# Tuning an antibody against a DUF5681 protein

The starting design is an antibody Fv, a pair of heavy-chain and light-chain variable domains, set against a DUF5681 domain-containing protein from Gammaproteobacteria. Every structure and every change in binding described here is computed, not measured.

Target sequence, possibly one domain of the protein: MDPRIARAKTPQECESLAKNASDRNEPQLAKAAKKRAVELRALEHGAASDAEREALEAIYAVEEIATQRNGRKTKASRTWQSIARYGILETVERVVGRVKATDGYNELVASGLDEFTFETVVIRHPDLFKPETVERAKERIGARRT

Starting design: VH: DVQLQESGPSLVKPSQTLSLTCSVTGDSIMNKDWSWIRKFPGNRLEYMGYVRSGENSRYNPSLKSRISITRDTSKNQYYLDLNSVTTEDTATYYCANRAFVYWGQGTLVTVSA VL: DIVLTQSPATLSVTPGNSVSLSCRASQSIKDSVHWYQQKSHESPRLLIKFLDYRLSGIPSRFSGSGSGTDFTLSINSVETEDFGMYFCQQGRGWPFTFGGGTKLEIK

Co-folded model of the target and the binder:
């Protein structure tokens, strides 16, 4: 990890570093700083396990993609409403259990960020989810690879 | 402020069911995951399991045939039931949110004939 | 189950000195190690999560380090309020597990 990123202690510091790196035409540093901002937001939210941390990172990654596309700060409002109602892991269960992949899943895959999908969280942590949810995640990822 | 309080018997006979209640004040239990942890004599801690929305529960495999964790959102309470107890189940039982930021004070349950 | 082994079982220290508490995992847990303090007659208190993320309100003299299977909680310039039990916990594998604890006591 670049020492400048390691010294950043808040998501805001990472975002400032990413902007400065972009202005200086350092695209690798800018990308790494944005990724670190996503990680720090998940930790600040109060994740208690790897699965929760990874789920929060997925949400913040979707928000970053949407923010870049829209040119303004964009929140995954429906997902946060679900988290406020059901909690993080149950939200993952419900989203992955849907018949169709979400727009967020599709956006992450299209951006080469499939490691940040809820489906990937379920596959990494199958003991925390219902068997049918795990099978749905496997099917969805398997269909993508063809 | 969120507060958790365990309640239930302090003495249970072998082969009976140990039943505990966690009462939560200062927040609704609907939107969070809620855990039971126990501390044995000699300071060994064991994560017993949790319950979340959709009544989806996960249990430590060492207990899975004996344990049930359920909740009642209308009472803002969640529960531990541990069947077929032995003296080895003597411990201090804690309720906690799954982030482990809020803990109850703990309740000692002794299993003895 | 992922076994966490804490050492030493008891650590005696004079206030003002620094200490390191060890936690070793039976398999890699990456950075998914969490540290708790428990004083007599109190519930556990989360100090540090995910290796080195110190919670708000925890003194800066507490820090976590390590990787993979070998982790350390460091306390610089121990204060009298720091004496008690310290537990590590892993959140990578189910079931979540705790170490056996280290008792920090006055020398």
């Amino acid at each position: 990890m670049d020492p400048r990123i390691a010294r950043a202690k808040t998501p805001q510091e990472c975002e400032s570093l990413a902007k400065n790196a972009s202005d200086r035409n350092e695209p690798q540093l800018a990308k790494a700083a944005k990724k670190r901002a996503v990680e720090l937001r998940a930790l600040e939210h109060g994740a208690a396990s790897d699965a929760e941390r990874e789920a929060l990172e997925a949400i913040y990654a979707v928000e970053e993609i949407a923010t870049q596309r829209n040119g303004r700060k964009t929140k995954a409002s429906r997902t946060w409403q679900s988290i406020a109602r059901y909690g993080i892991l149950e939200t993952v269960e419900r989203v992955v259990g849907r018949v169709k992949a979400t727009d967020g899943y599709n956006e992450l895959v299209a951006s080469g960020l499939d490691e940040f999908t809820f489906e990937t969280v379920v596959i990494r942590h199958p003991d925390l989810f219902k068997p049918e949810t795990v099978e749905r995640a496997k099917e969805r990822i398997g269909a993508r690879r063809t | 402020d969120v507060q958790l309080q365990e309640s239930g018997p302090s003495l249970v006979k072998p082969s009976q069911t140990l039943s505990l209640t966690c009462s939560v004040t200062g927040d609704s239990i609907m939107n969070k995951d809620w855990s039971w942890i126990r501390k044995f004599p000699g300071n060994r801690l064991e994560y017993m399991g949790y319950v979340r929305s959709g009544e989806n529960s996960r249990y430590n495999p060492s207990l899975k045939s004996r344990i049930s964790i359920t909740r009642d959102t209308s009472k803002n309470q969640y529960y531990l039931d541990l069947n077929s107890v032995t003296t080895e189940d003597t411990a201090t039982y804690y309720c906690a949110n799954r982030a482990f930021v809020y803990w109850g004070q703990g309740t000692l349950v002794t299993v003895s004939a | 189950d992922i076994v966490l082994t804490q050492s030493p079982a008891t650590l005696s220290v004079t206030p003002g000195n620094s200490v390191s508490l060890s936690c070793r995992a039976s398999q890699s847990i990456k950075d998914s190690v969490h540290w708790y303090q428990q004083k007599s007659h109190e519930s556990p208190r989360l100090l540090i999560k995910f290796l080195d993320y110190r919670l708000s309100g925890i003194p800066s003299r507490f820090s976590g380090s390590g990787s993979g299977t070998d982790f350390t909680l460091s306390i610089n310039s121990v204060e009298t309020e720091d004496f008690g039990m310290y537990f590590c916990q892993q959140g990578r594998g189910w079931p979540f597990t705790f170490g056996g604890g280290t008792k920090l006591e006055i020398k």

Numbering runs sequentially along each chain. The light chain sits mainly on the target's L43 to R53 stretch, where a short loop joins two helices. Light-chain F50 lies against the loop, while light-chain S32 and R92 engage target D50. The heavy chain covers target A84 to E93, with heavy-chain R52 pairing with the acids E90 and E93. Both chains reach target D127 and L128.

This design is the first lead, and each trial is built on and compared with the current lead.

## Trial 1: heavy-chain D33->Y

Heavy-chain D33->Y is predicted to bind far more weakly. The aspartate, in CDR-H1, sits near target E52, so removing its negative charge could relieve repulsion. But the variant has no reliable pose, leaving it unclear whether the larger tyrosine fits in this setting.

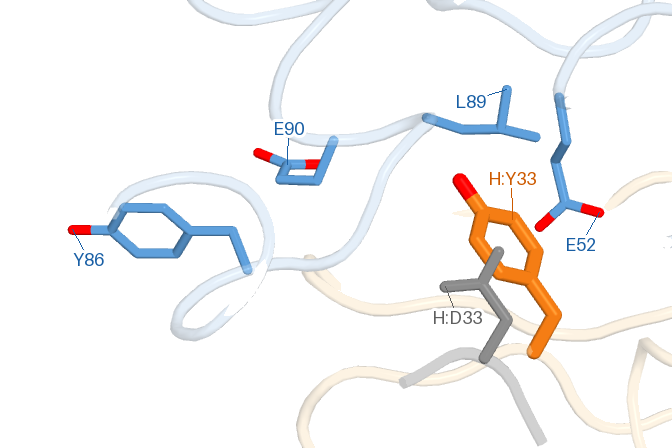
Heavy-chain D33->Y near target E52, Y86, L89 and E90, with the old side chain gray, the new one orange and target residues blue. These views use one predicted model apiece and draw its polar contacts as dashes; the discussion ignores those that don't recur across predictions.

## Trial 2: light-chain K49->Y + F96->Y

With light-chain K49->Y + F96->Y, the modelled interaction gets much weaker. K49, a framework residue, rests on target L43 and hydrogen-bonds to the backbone of L43 and A47. Light-chain F96, in CDR-L3, touches target S49. The variant cannot be placed with confidence, and neither replacement can be blamed individually.

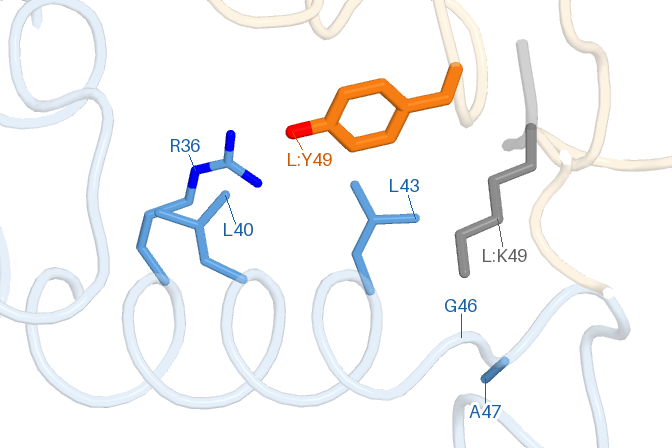
Light-chain K49->Y beside target L43, G46 and A47.

## Trial 3: light-chain F50->M + G91->R

Light-chain F50->M + G91->R is a poorer predicted binder. In CDR-L2, methionine keeps the ring's contacts with target L43, S49 and R53 but loses A47. In CDR-L3, arginine preserves the backbone hydrogen bond to target D50, touches S49 and bonds to the backbone of A48.

Light-chain K30 also ends up near the like-charged target R53. That repulsion or the lost ring may outweigh the gains, but the two replacements cannot be separated.

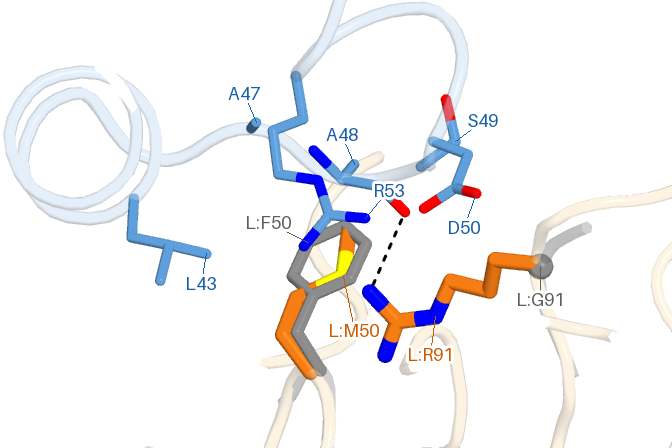
Light-chain F50->M + G91->R around target L43, A47, A48, S49, D50 and R53.

## Trial 4: heavy-chain R52->K

Heavy-chain R52->K is expected to reduce affinity. Lysine keeps the salt bridges from CDR-H2 to target E90 and E93. It gives up arginine's packing against L89 and E90, along with a hydrogen bond to the L128 backbone. Charge alone seems insufficient: arginine's broad, flat tip can lie against a surface while donating hydrogen bonds in several directions.

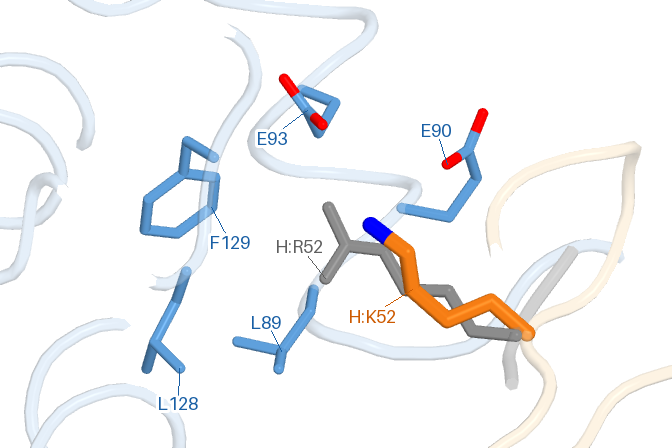
Heavy-chain R52->K among target L89, E90, E93 and L128.

## Trial 5: heavy-chain S53->K + light-chain S32->Y

The modelled interaction weakens sharply with heavy-chain S53->K + light-chain S32->Y. The heavy-chain serine hydrogen-bonds to the backbone of target Y86, and the light-chain serine to target D50. Larger side chains may crowd these close contacts, though with no trustworthy pose that is only a guess.

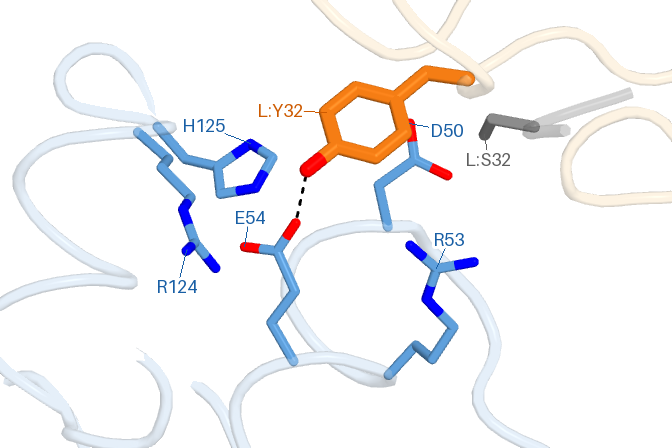
Light-chain S32->Y near target D50, R53 and E54.

## Trial 6: heavy-chain G54->D + light-chain K49->L

Heavy-chain G54->D + light-chain K49->L is a much poorer predicted binder. The glycine only grazes target E90, and aspartate would bring a like charge toward it. Leucine cannot reproduce the lysine side chain's hydrogen bonds to the target backbone. Either could matter, and the variant's pose is too uncertain to tell.

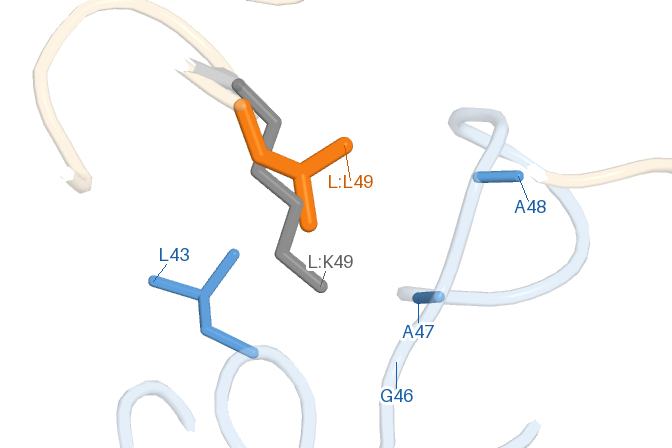
Light-chain K49->L, laid onto the earlier design's pose, near target L43, G46, A47 and A48.

## Trial 7: heavy-chain N56->Y

Heavy-chain N56->Y leaves predicted binding about the same. The CDR-H2 asparagine hardly reaches the target, whereas tyrosine lies against L128, F129 and K130 and hydrogen-bonds to the F129 backbone.

Heavy-chain R58 gains a salt bridge to target D127 but stops packing against L128, and other packing at target E90 and D50 is lost. The gains and losses may simply cancel. The starting design remains the current lead.

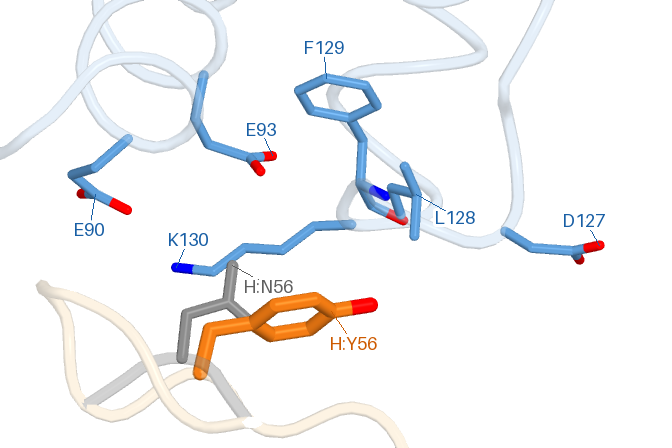
Heavy-chain N56->Y beside target L128, F129 and K130.

## Trial 8: light-chain G91->A

Light-chain G91->A is predicted to bind more tightly. The backbone hydrogen bond to target D50 survives, and the added methyl group meets S49. Nearby, heavy-chain F100 now touches target A48 and light-chain S32 bonds to target R53, although heavy-chain R52 loses its packing on target E90.

Alanine plausibly fills a small gap and steadies CDR-L3, being less flexible than glycine. This variant becomes the current lead.

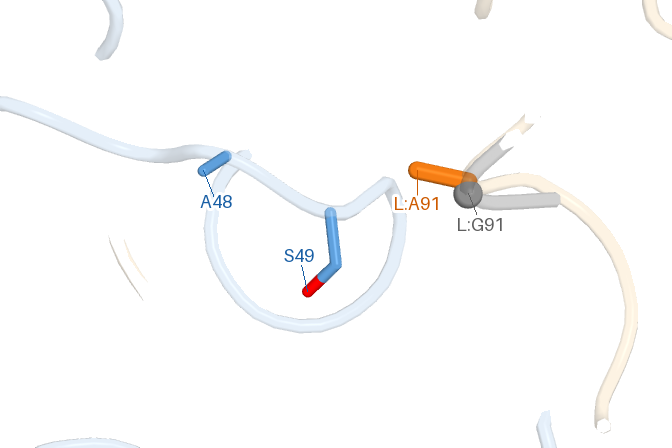
Light-chain G91->A next to target A48 and S49.

## Trial 9: light-chain F50->L

The modelled interaction gets weaker with light-chain F50->L. Leucine touches the same target residues as phenylalanine: L43, A47, A48, S49 and R53. Light-chain F96 loses target S49, but new contacts appear elsewhere, so the contacts alone do not explain the result. A flat aromatic face may fit the loop and the target's arginine better than a branched side chain.

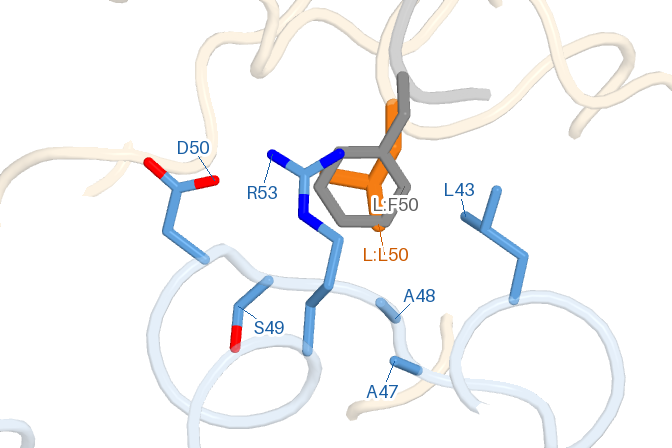
Light-chain F50->L against target L43, A47, A48, S49 and R53.

## Trial 10: light-chain F50->L + W94->Y

Light-chain F50->L + W94->Y is predicted to bind more weakly. This time leucine holds only target L43 and R53, losing A47 through S49, and heavy-chain F100 slips off target A48. Tyrosine keeps the tryptophan's contacts with target D127 and L128. Since F50->L is unfavorable by itself, the tyrosine's effect is unclear, beyond failing to rescue it.

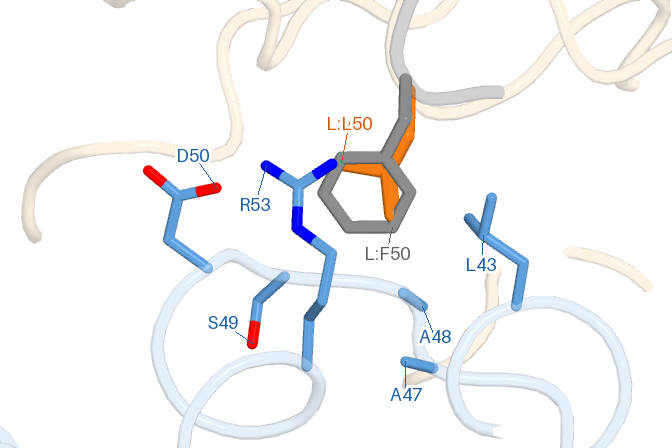
Light-chain F50->L, from the paired replacement, near target L43, A47, A48, S49 and R53.

## Trial 11: light-chain F96->L

Light-chain F96->L is expected to have little effect on affinity. Leucine makes no lasting target contact, and light-chain A91 also loses its packing against target S49. Meanwhile, heavy-chain Y50, R52 and N56 gain contacts with target L89 or E90, perhaps compensating. The current lead keeps its phenylalanine.

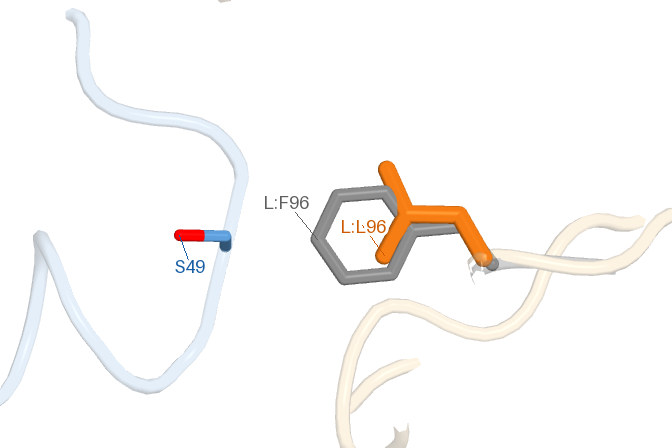
Light-chain F96->L beside target S49.

## Trial 12: light-chain F50->V

Light-chain F50->V is predicted to bind much more weakly, and no dependable pose emerges. Valine is short and branches close to the backbone, so it probably cannot span the surface from target L43 to R53. That fits the milder setbacks in variants carrying the longer leucine or methionine.

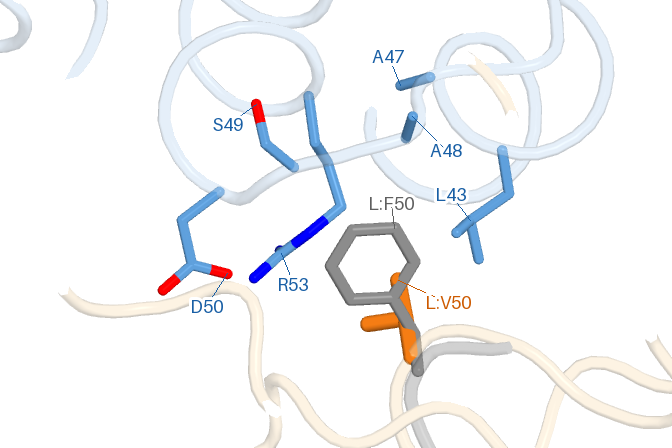
Light-chain F50->V near target L43, A47, A48, S49 and R53.

## Trial 13: heavy-chain A99->R

Heavy-chain A99->R is expected to enhance affinity. The CDR-H3 alanine merely brushes target G46 and A48. Arginine packs along H45, G46, A48 and E52, hydrogen-bonds to the H45 side chain and the backbone of H45 and G46, and forms a salt bridge with E52.

The end of a helix exposes backbone carbonyls, and here an acid lies nearby, which likely suits a long, positively charged hydrogen-bond donor. The current lead now carries this replacement along with light-chain G91->A.

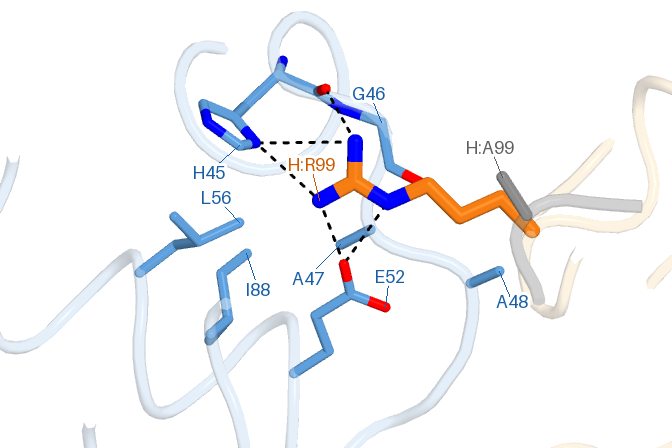
Heavy-chain A99->R among target H45, G46, A48 and E52.

## Trial 14: heavy-chain G54->D

The modelled interaction is essentially unchanged by heavy-chain G54->D. Aspartate packs against target E90, which glycine scarcely reaches, but sits close to the negative charges of E90 and E93. Neighboring heavy-chain S53 loses packing against target Y86 and E90. The replacement is not kept.

Its neutrality points toward light-chain K49->L as the problem in trial 6, although the lead has changed since then.

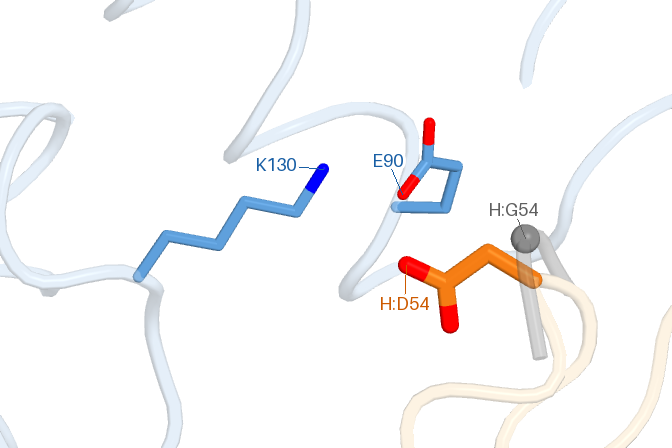
Heavy-chain G54->D near target E90 and K130.

## Trial 15: heavy-chain D33->Y + R98->L

Heavy-chain D33->Y + R98->L is a better predicted binder. In the current lead, D33 only skims target L89. Tyrosine packs against G87 and L89 and hydrogen-bonds to the target backbone at Y86 and I88 through E90. In CDR-H3, leucine gives up arginine's hydrogen bond to target S49 and makes only glancing contacts.

The same tyrosine fares badly in trial 1. Leucine may make room for it, or heavy-chain R99 may help by supplying the E52 salt bridge that heavy-chain R98 makes at the start. No variant isolates these effects, and both replacements are kept.

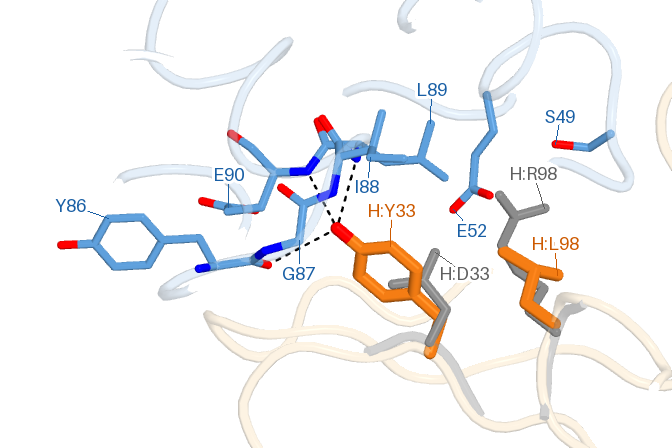
Heavy-chain D33->Y + R98->L near target S49, E52, Y86, G87, I88, L89 and E90.

## The final design

The best design combines light-chain G91->A with heavy-chain D33->Y + R98->L + A99->R. It is predicted to bind far more tightly than the start, with a confidently modelled interface.

Final sequence: VH: DVQLQESGPSLVKPSQTLSLTCSVTGDSIMNKYWSWIRKFPGNRLEYMGYVRSGENSRYNPSLKSRISITRDTSKNQYYLDLNSVTTEDTATYYCANLRFVYWGQGTLVTVSA VL: DIVLTQSPATLSVTPGNSVSLSCRASQSIKDSVHWYQQKSHESPRLLIKFLDYRLSGIPSRFSGSGSGTDFTLSINSVETEDFGMYFCQQARGWPFTFGGGTKLEIK

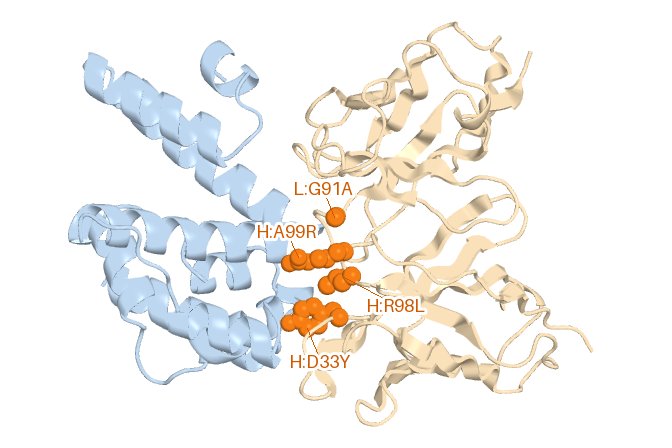
The final complex, with the target pale blue, the binder pale orange and side chains that differ from the start as orange spheres.

## What this target wants

Along the target's L43 to R53 stretch, the predictions favor an aromatic ring at light-chain 50, alanine over glycine at light-chain 91, and arginine at heavy-chain 99 to reach the exposed backbone and E52. Around target Y86 to E93, they favor arginine at heavy-chain 52, which supplies both charge and packing. Tyrosine at heavy-chain 33 is supported only alongside heavy-chain L98 and the earlier gains.

The predictions argue against aliphatic side chains at light-chain 50 and lysine at heavy-chain 52. More tentatively, since the evidence comes from paired replacements, they favor keeping light-chain K49, light-chain S32 and heavy-chain S53, all of which hydrogen-bond to the target. The replacements tried singly at heavy-chain 54 and 56 and light-chain 96 are tolerated but bring no predicted gain.